The target is the endoribonuclease YbeY from Rhodospirillaceae, and the starting design is a 74-residue minibinder of two helices with an aspartate-rich N-terminus and linker. The model cannot place this design on the target with confidence. Every structure and binding outcome here is a computed prediction, not a measurement.

Target sequence: MHKTTIEVKVDYNKWYGASSEIVEVCKETILTVLNSELTPIISPSDQISILLTTDEQMGRLNKCYRGKNKPTNVLSFASGLKKVKDIPVFLGDIALGYSIALEESIKADIPFIDHIQHLLIHGCLHILGFDHENDIEAKKMENIEINILKNLGINNPYRTLLPT

Starting design: DDDDDDDDDDELMKYFKERQELLKQIQKALEKLEDNGDDDDDEEIRKEALKLWKELIRLSFLFFVLLAEISSRR

Computed backbone of the complex, before any changes:
């Protein structure tokens, strides 16, 4: 059993329409990232927080945190704390916006719950220090996402054809 | 936009600024602990780091409360 504390807050009831077990889905998804051989080894007592919220709140968070006046699908608030022996580390926060994420899943013709899990994986990798500032890092991060999604039984989203 | 929206944005900015300051304090305490805990100074530094850690958790919890309050005002 994974001991990392994963706290999930849902401040928009429609998230439960994606799954009545959305909180457990979030926890399972993050644990799959943290237990992957492709990601850094974590301490059992480390902590991640997840917020499932509205596009309006994502817009406020994006404005205040990144200075951008637009809603976004996912935000990651990495703590930047270095690991020290025997001290638990707060790794960071992940926030998801409901309507943008739903619209993306519909446009890509994939199950909403699968898209939510992909966004969580993406945000978690950013908290763990992965980035896509250049082509090498982007490909590495993408390959890790694909691997983790497969462990969850989710098709590779990067092979999706979008002709329309 | 009305006055309430501006106040909400200011509160979020204050929260993020306080969060950044607290993270810096925690990082400094954690760096001191890398020296291995053999003396009283190390024990006191460990206590400070755990205290700051608990404050960060409390601040994150208040963040969710603040967001819920902003949503209900609409």
């Amino acid at each position: 059993m994974h001991k990392t504390t994963i706290e999930v807050k849902v401040d928009y009831n429609k998230w439960y329409g994606a799954s009545s077990e959305i909180v457990e889905v979030c926890k399972e998804t993050i644990l799959t990232v943290l237990n992957s051989e492709l990601t850094p080894i974590i301490s059992p007592s480390d902590q991640i927080s997840i917020l499932l919220t509205t596009d309006e709140q994502m817009g406020r968070l994006n404005k205040c945190y990144r200075g951008k006046n637009k809603p976004t699908n996912v935000l990651s608030f990495a703590s930047g704390l270095k690991k020290v022996k025997d001290i638990p580390v707060f790794l960071g926060d992940i926030a998801l916006g409901y309507s943008i994420a739903l619209e993306e899943s519909i446009k890509a013709d994939i199950p909403f719950i699968d898209h939510i899990q992909h966004l969580l994986i993406h945000g978690c990798l950013h908290i763990l220090g992965f980035d896509h500032e250049n082509d090498i890092e982007a490909k590495k991060m993408e390959n890790i996402e694909i691997n983790i999604l497969k462990n969850l039984g989710i098709n590779n989203p990067y092979r999706t054809l979008l002709p329309t | 936009d009305d006055d309430d929206d501006d106040d909400d944005d200011d509160e979020l900015m204050k929260y993020f600024k306080e969060r950044q300051e607290l993270l810096k304090q925690i990082q400094k305490a954690l760096e001191k602990l890398e020296d291995n805990g053999d003396d009283d100074d190390d024990e006191e530094i460990r206590k400070e780091a755990l205290k700051l850690w608990k404050e960060l958790i409390r601040l994150s919890f208040l963040f969710f409360v603040l967001l819920a309050e902003i949503s209900s005002r609409r």

Each candidate is built on the current lead and compared with it. Residues belong to the binder unless identified as the target's.

## Candidate 1

I57V leaves predicted binding about the same. The edit removes a methyl group in helix 2, but neither version settles into a reliable pose, so there are no contacts to compare. The starting design remains the current lead.

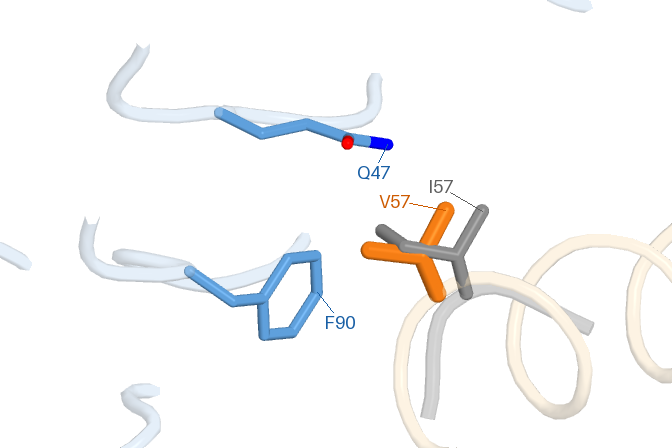
I57V with target Q47 and F90; in the close-ups, the old side chain is gray, the new one orange and target residues blue. Each close-up shows one of several predicted models, with close polar atoms joined by dashes; a bond that most other predictions lack is treated as absent in the text.

## Candidate 2

W53T+F64D+R74Q gives a predicted gain and becomes the current lead. The binder now has a definable pose. In helix 2, T53 grazes target P88 and D64 lies against target K9, while Q74 at the C-terminus meets target E56. With no earlier pose and the edits made together, none can be given the credit.

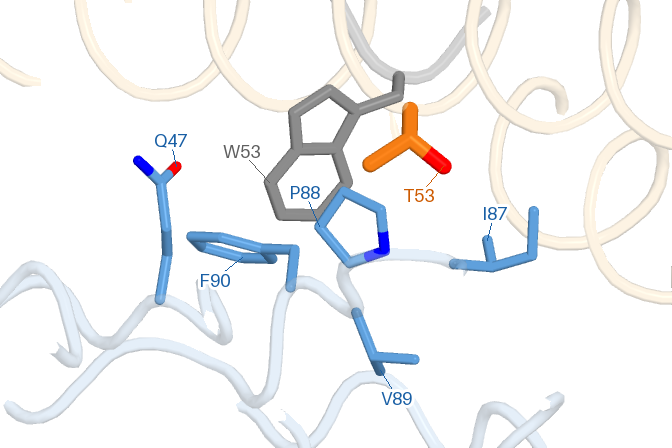
W53T with target Q47, I87, P88, V89 and F90.

## Candidate 3

F61R+D64F scores above the current lead and replaces it. In helix 2, F61 has no lasting contact, whereas R61 forms a salt bridge with target E7. The restored F64 keeps the aspartate's contact with target K9 and extends across the target's strand residues S49, I50 and L51. Charge pairing and a broader nonpolar contact are both plausible contributors.

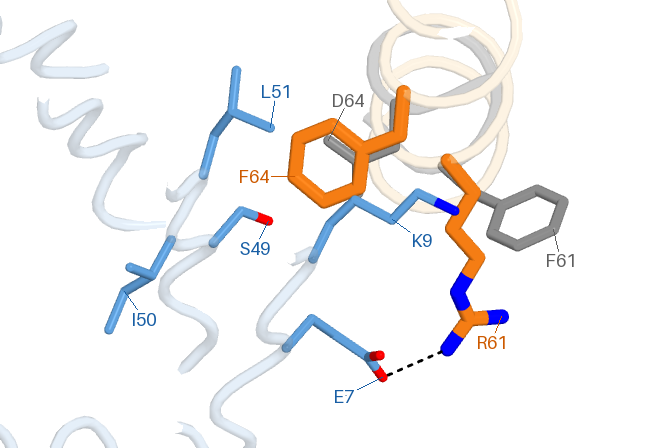
D64F and F61R with target E7, K9, S49, I50 and L51.

## Candidate 4

Q27L+L56V+I57F makes no clear difference to predicted binding and is not kept. In helix 1, L27 only brushes target L81, as Q27 does. In helix 2, V56 retains the leucine's contact with target F90, and F57 reaches beyond target Q47 to target P88, V89 and F90. Losses elsewhere, including the salt bridge from E34 to target K82, may offset the added packing.

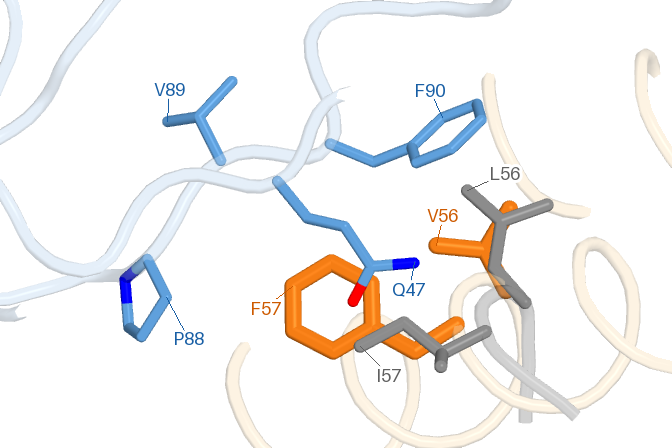
I57F and L56V with target Q47, P88, V89 and F90.

## Candidate 5

With L23F+S60A+I70F, predicted binding is weaker, so the edits are dropped. In helix 1, F23 adds target F90 to the leucine's contacts with target S79 and L81. In helix 2, A60 gives up serine's hydrogen bonds to target S49 and D93 and rests on target F90. F70 only skims target Q57 and R60, where I70 sits firmly against the latter, and neighboring S71 loses its hydrogen bond to target Q57. The ring may fit poorly there, but no edit is isolated.

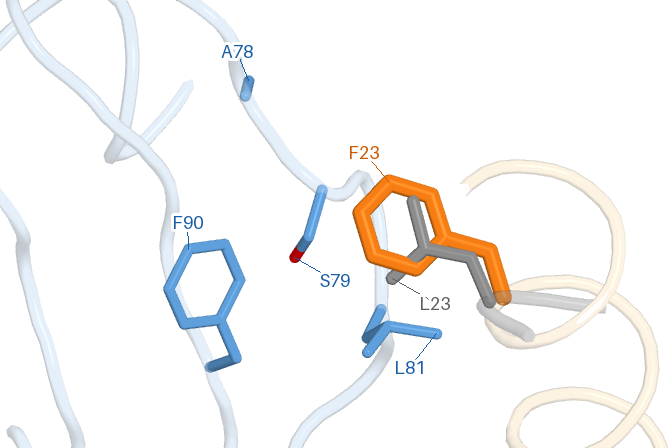
L23F with target A78, S79, L81 and F90.

## Candidate 6

F16I is a predicted loss, and the current lead stands. From helix 1, F16 contacts target L61, C64, Y65 and F77. Isoleucine keeps only target C64 and Y65, and R19 also stops resting against target F77. This partly aromatic patch appears to need the reach and flat face of a ring, which a shorter, branched side chain lacks.

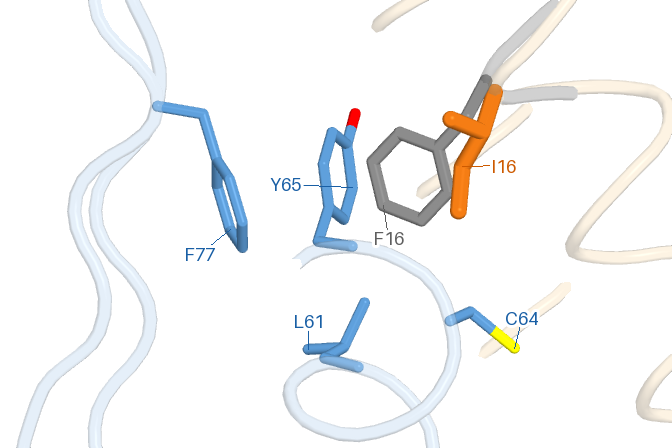
F16I with target L61, C64, Y65 and F77.

## Candidate 7

L23S+L30V+F64W scores below the current lead and is set aside. In helix 1, S23 hardly reaches target S79 and L81, which the leucine covers, and V30 retains target V84 but loses target L81 and I87. In helix 2, W64 keeps target K9, S49 and I50 but loses target L51 despite its larger ring. Each edit thins the packing, so any of them could contribute.

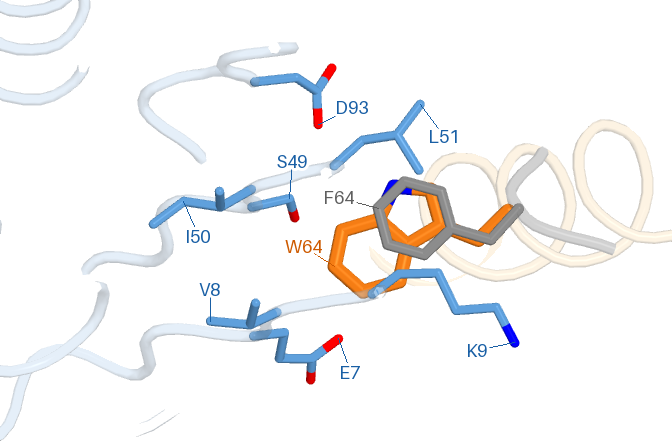
F64W with target E7, V8, K9, S49, I50, L51 and D93.

## Candidate 8

F63A is predicted to impair binding and is not carried forward. F63 extends from helix 2 to L61 on a target helix, while alanine makes no lasting contact. A new hydrogen bond from R46 to the backbone of target K85 evidently does not compensate. The likely cost is lost hydrophobic packing, though the ring could also support the binder's own fold.

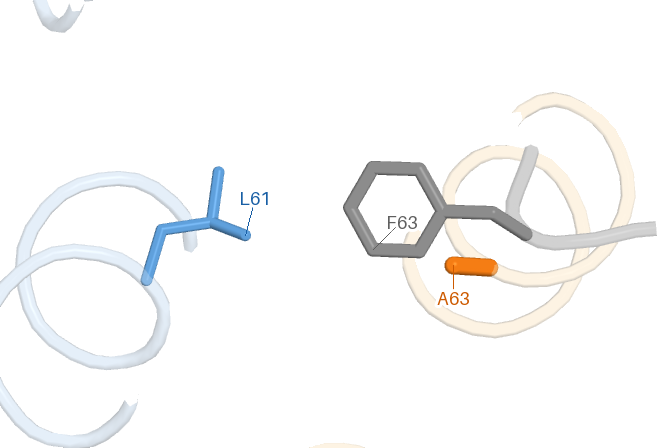
F63A with target L61.

## Candidate 9

R19K+R61N+S71H is less likely to bind, by the model, and is discarded. In helix 1, K19 preserves the salt bridge to target D93 but loses arginine's packing and backbone hydrogen bond with target F77. In helix 2, N61 gives up the salt bridge to target E7, and H71 touches target Q57 without serine's hydrogen bond. The loss of these polar links probably matters, although their shares cannot be separated.

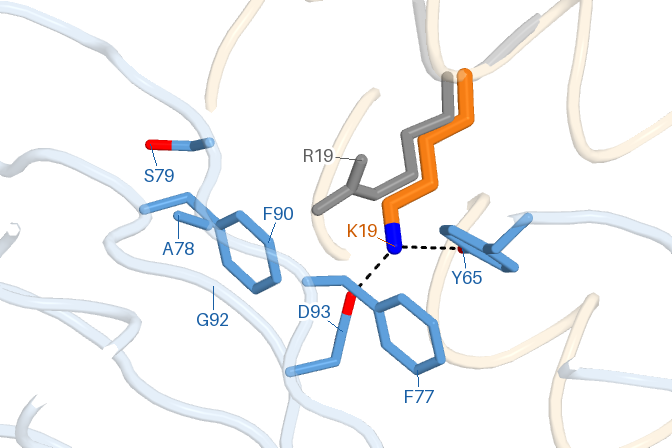
R19K with target Y65, F77, A78, S79, F90, G92 and D93.

## Candidate 10

E31P brings a predicted loss, leaving the current lead in place. E31 makes only glancing contact with target K82, and proline makes none that persists. Proline lacks the backbone NH that a helix needs, so it may distort helix 1. Consistent with that, nearby L30 and L33 both lose target I87.

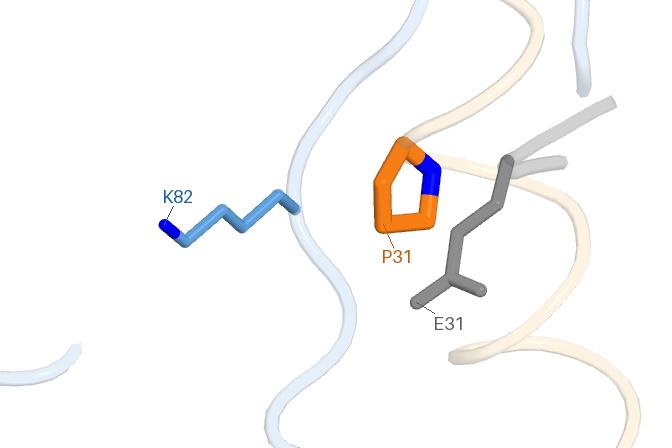
E31P with target K82.

## Candidate 11

D9E scores level with the current lead and is not adopted. Near the start of helix 1, either acid forms a salt bridge with target K63 and touches target C64. The longer glutamate also lies along target K63, while small gains and losses occur elsewhere. Either length seems able to deliver the charge.

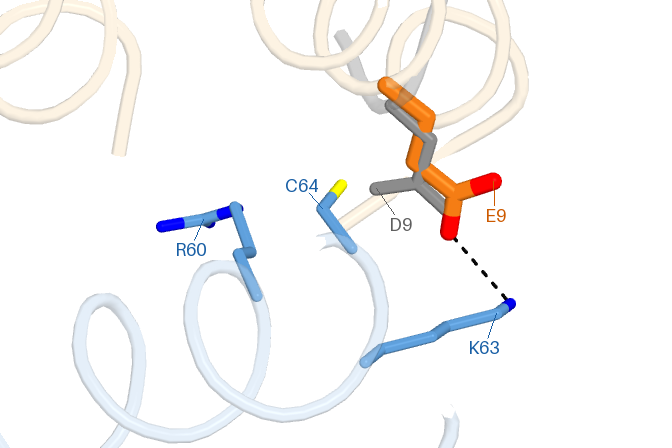
D9E with target R60, K63 and C64.

## Candidate 12

T53N is predicted to improve binding and becomes the current lead. From helix 2, threonine only grazes target P88. Asparagine hydrogen-bonds to the backbone of target P88 and F90 and rests against target V89, while L50 gains target I87 and I57 gains target F90. An amide can both donate and accept hydrogen bonds, which probably suits the exposed backbone of this target loop.

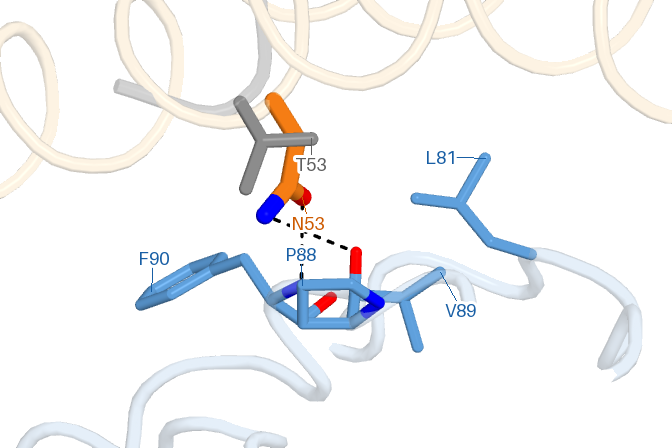
T53N with target L81, P88, V89 and F90.

## Candidate 13

With L12I, predicted binding is stronger, and the edit is kept. In helix 1, isoleucine retains the leucine's contacts with target R60 and C64 but loses target L61. Farther away, L33 loses target V84 and L50 loses target I87. The contacts do not explain this gain.

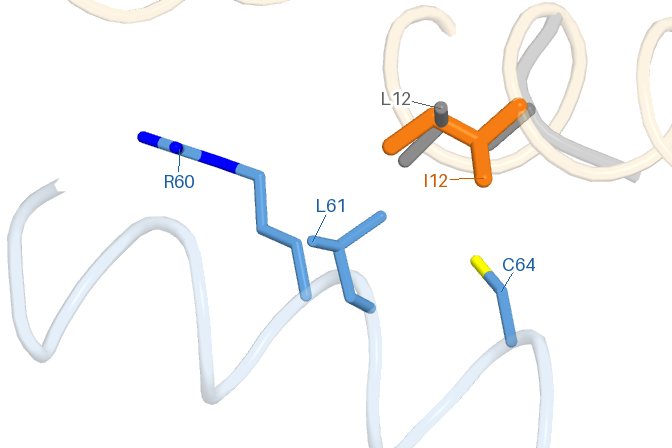
L12I with target R60, L61 and C64.

## Candidate 14

S60V yields a predicted gain and joins the current lead. In helix 2, serine touches target F90 and hydrogen-bonds to target D93, whereas valine keeps only the contact with the ring. A larger nonpolar surface against that ring may be worth more than the hydrogen bond. Alanine here was part of a predicted loss in candidate 5, but it is smaller and came with other edits.

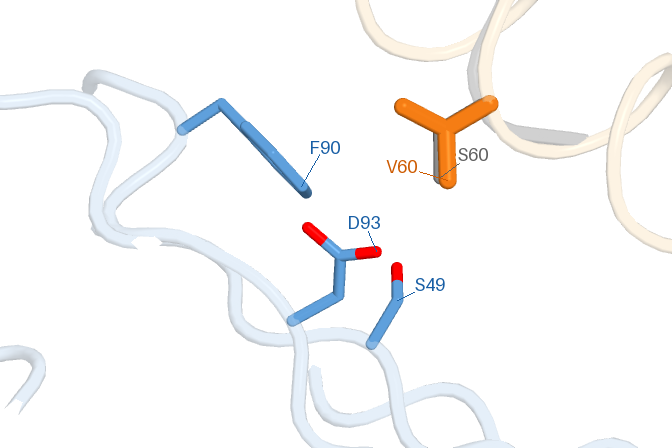
S60V with target S49, F90 and D93.

## Candidate 15

Q20R leaves the prediction essentially unchanged and is not retained. Neither side chain at this helix 1 position makes lasting contact with the target, so the added charge apparently has no partner.

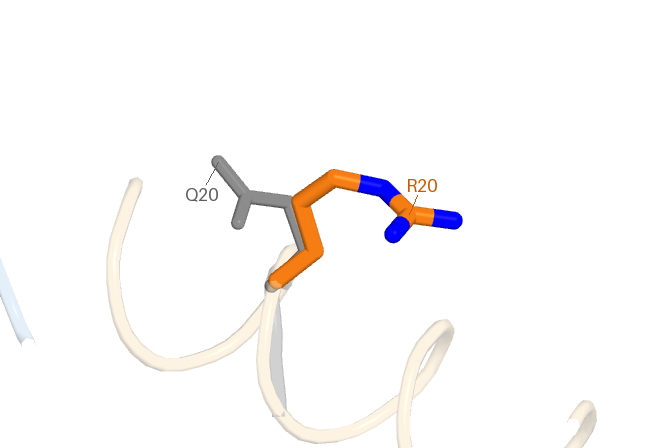
Q20R, with no target residue close enough to be drawn.

## Candidate 16

D1K+F16H+L23K is predicted to bind more weakly, and the current lead stays. The N-terminal residue is clear of the target before and after. In helix 1, H16 keeps target Y65 but loses target F77. K23 retains target S79 and L81 and adds a hydrogen bond to the backbone of target S79, while L30 loses target L81. The change at 16 echoes candidate 6, though a charge beside the hydrophobic target loop could also contribute.

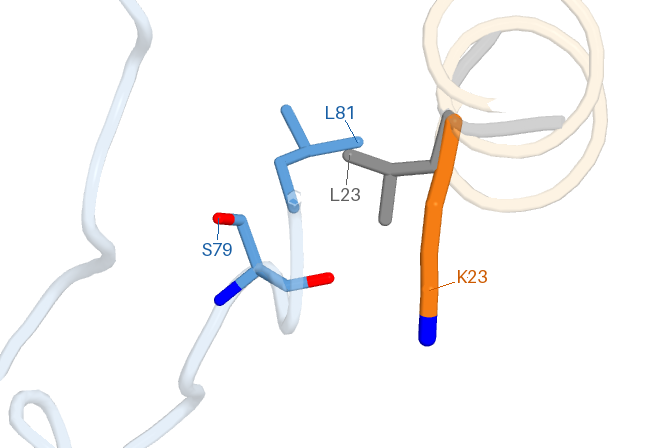
L23K with target S79 and L81.

## The final design

Candidate 14 is the best design overall. It differs from the start by L12I+W53N+S60V+F61R+R74Q, scores far above it and has a confidently predicted interface.

Final design: DDDDDDDDDDEIMKYFKERQELLKQIQKALEKLEDNGDDDDDEEIRKEALKLNKELIRLVRLFFVLLAEISSRQ

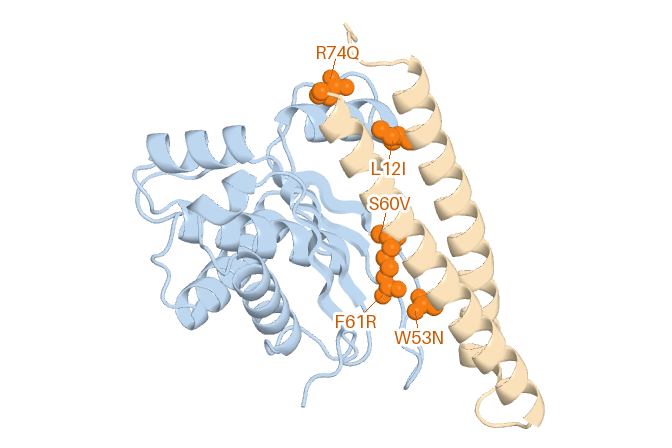
The whole final complex, with the target pale blue, the binder pale orange and side chains that differ from the start as orange spheres.

## What the target wants

The predictions favor nonpolar packing from both helices, supported by well-placed polar groups. At the target helix spanning E56 to Y65, single edits support isoleucine at binder position 12 and phenylalanine at 16 and 63, with F16 also reaching target F77. Either acid at position 9 pairs with target K63.

Along the target loop from S79 to F90, the clearest preferences are asparagine at binder position 53, to bond with the backbone, and valine at 60, against target F90. L23, I26, L30, L33, L50, L56 and I57 supply the surrounding hydrophobic surface.

The predictions also favor keeping R19 for target D93 and the backbone of target F77, R61 for target E7, F64 across the target's strands, I70 against target R60 and S71 bonded to target Q57. The evidence for these comes only from combined edits.

They disfavor smaller side chains at 16 and 63 and a proline at 31 within helix 1. Combinations that shorten L23 and L30 or enlarge I70 also bring predicted losses, and added charge at position 20, away from the interface, offers no predicted benefit.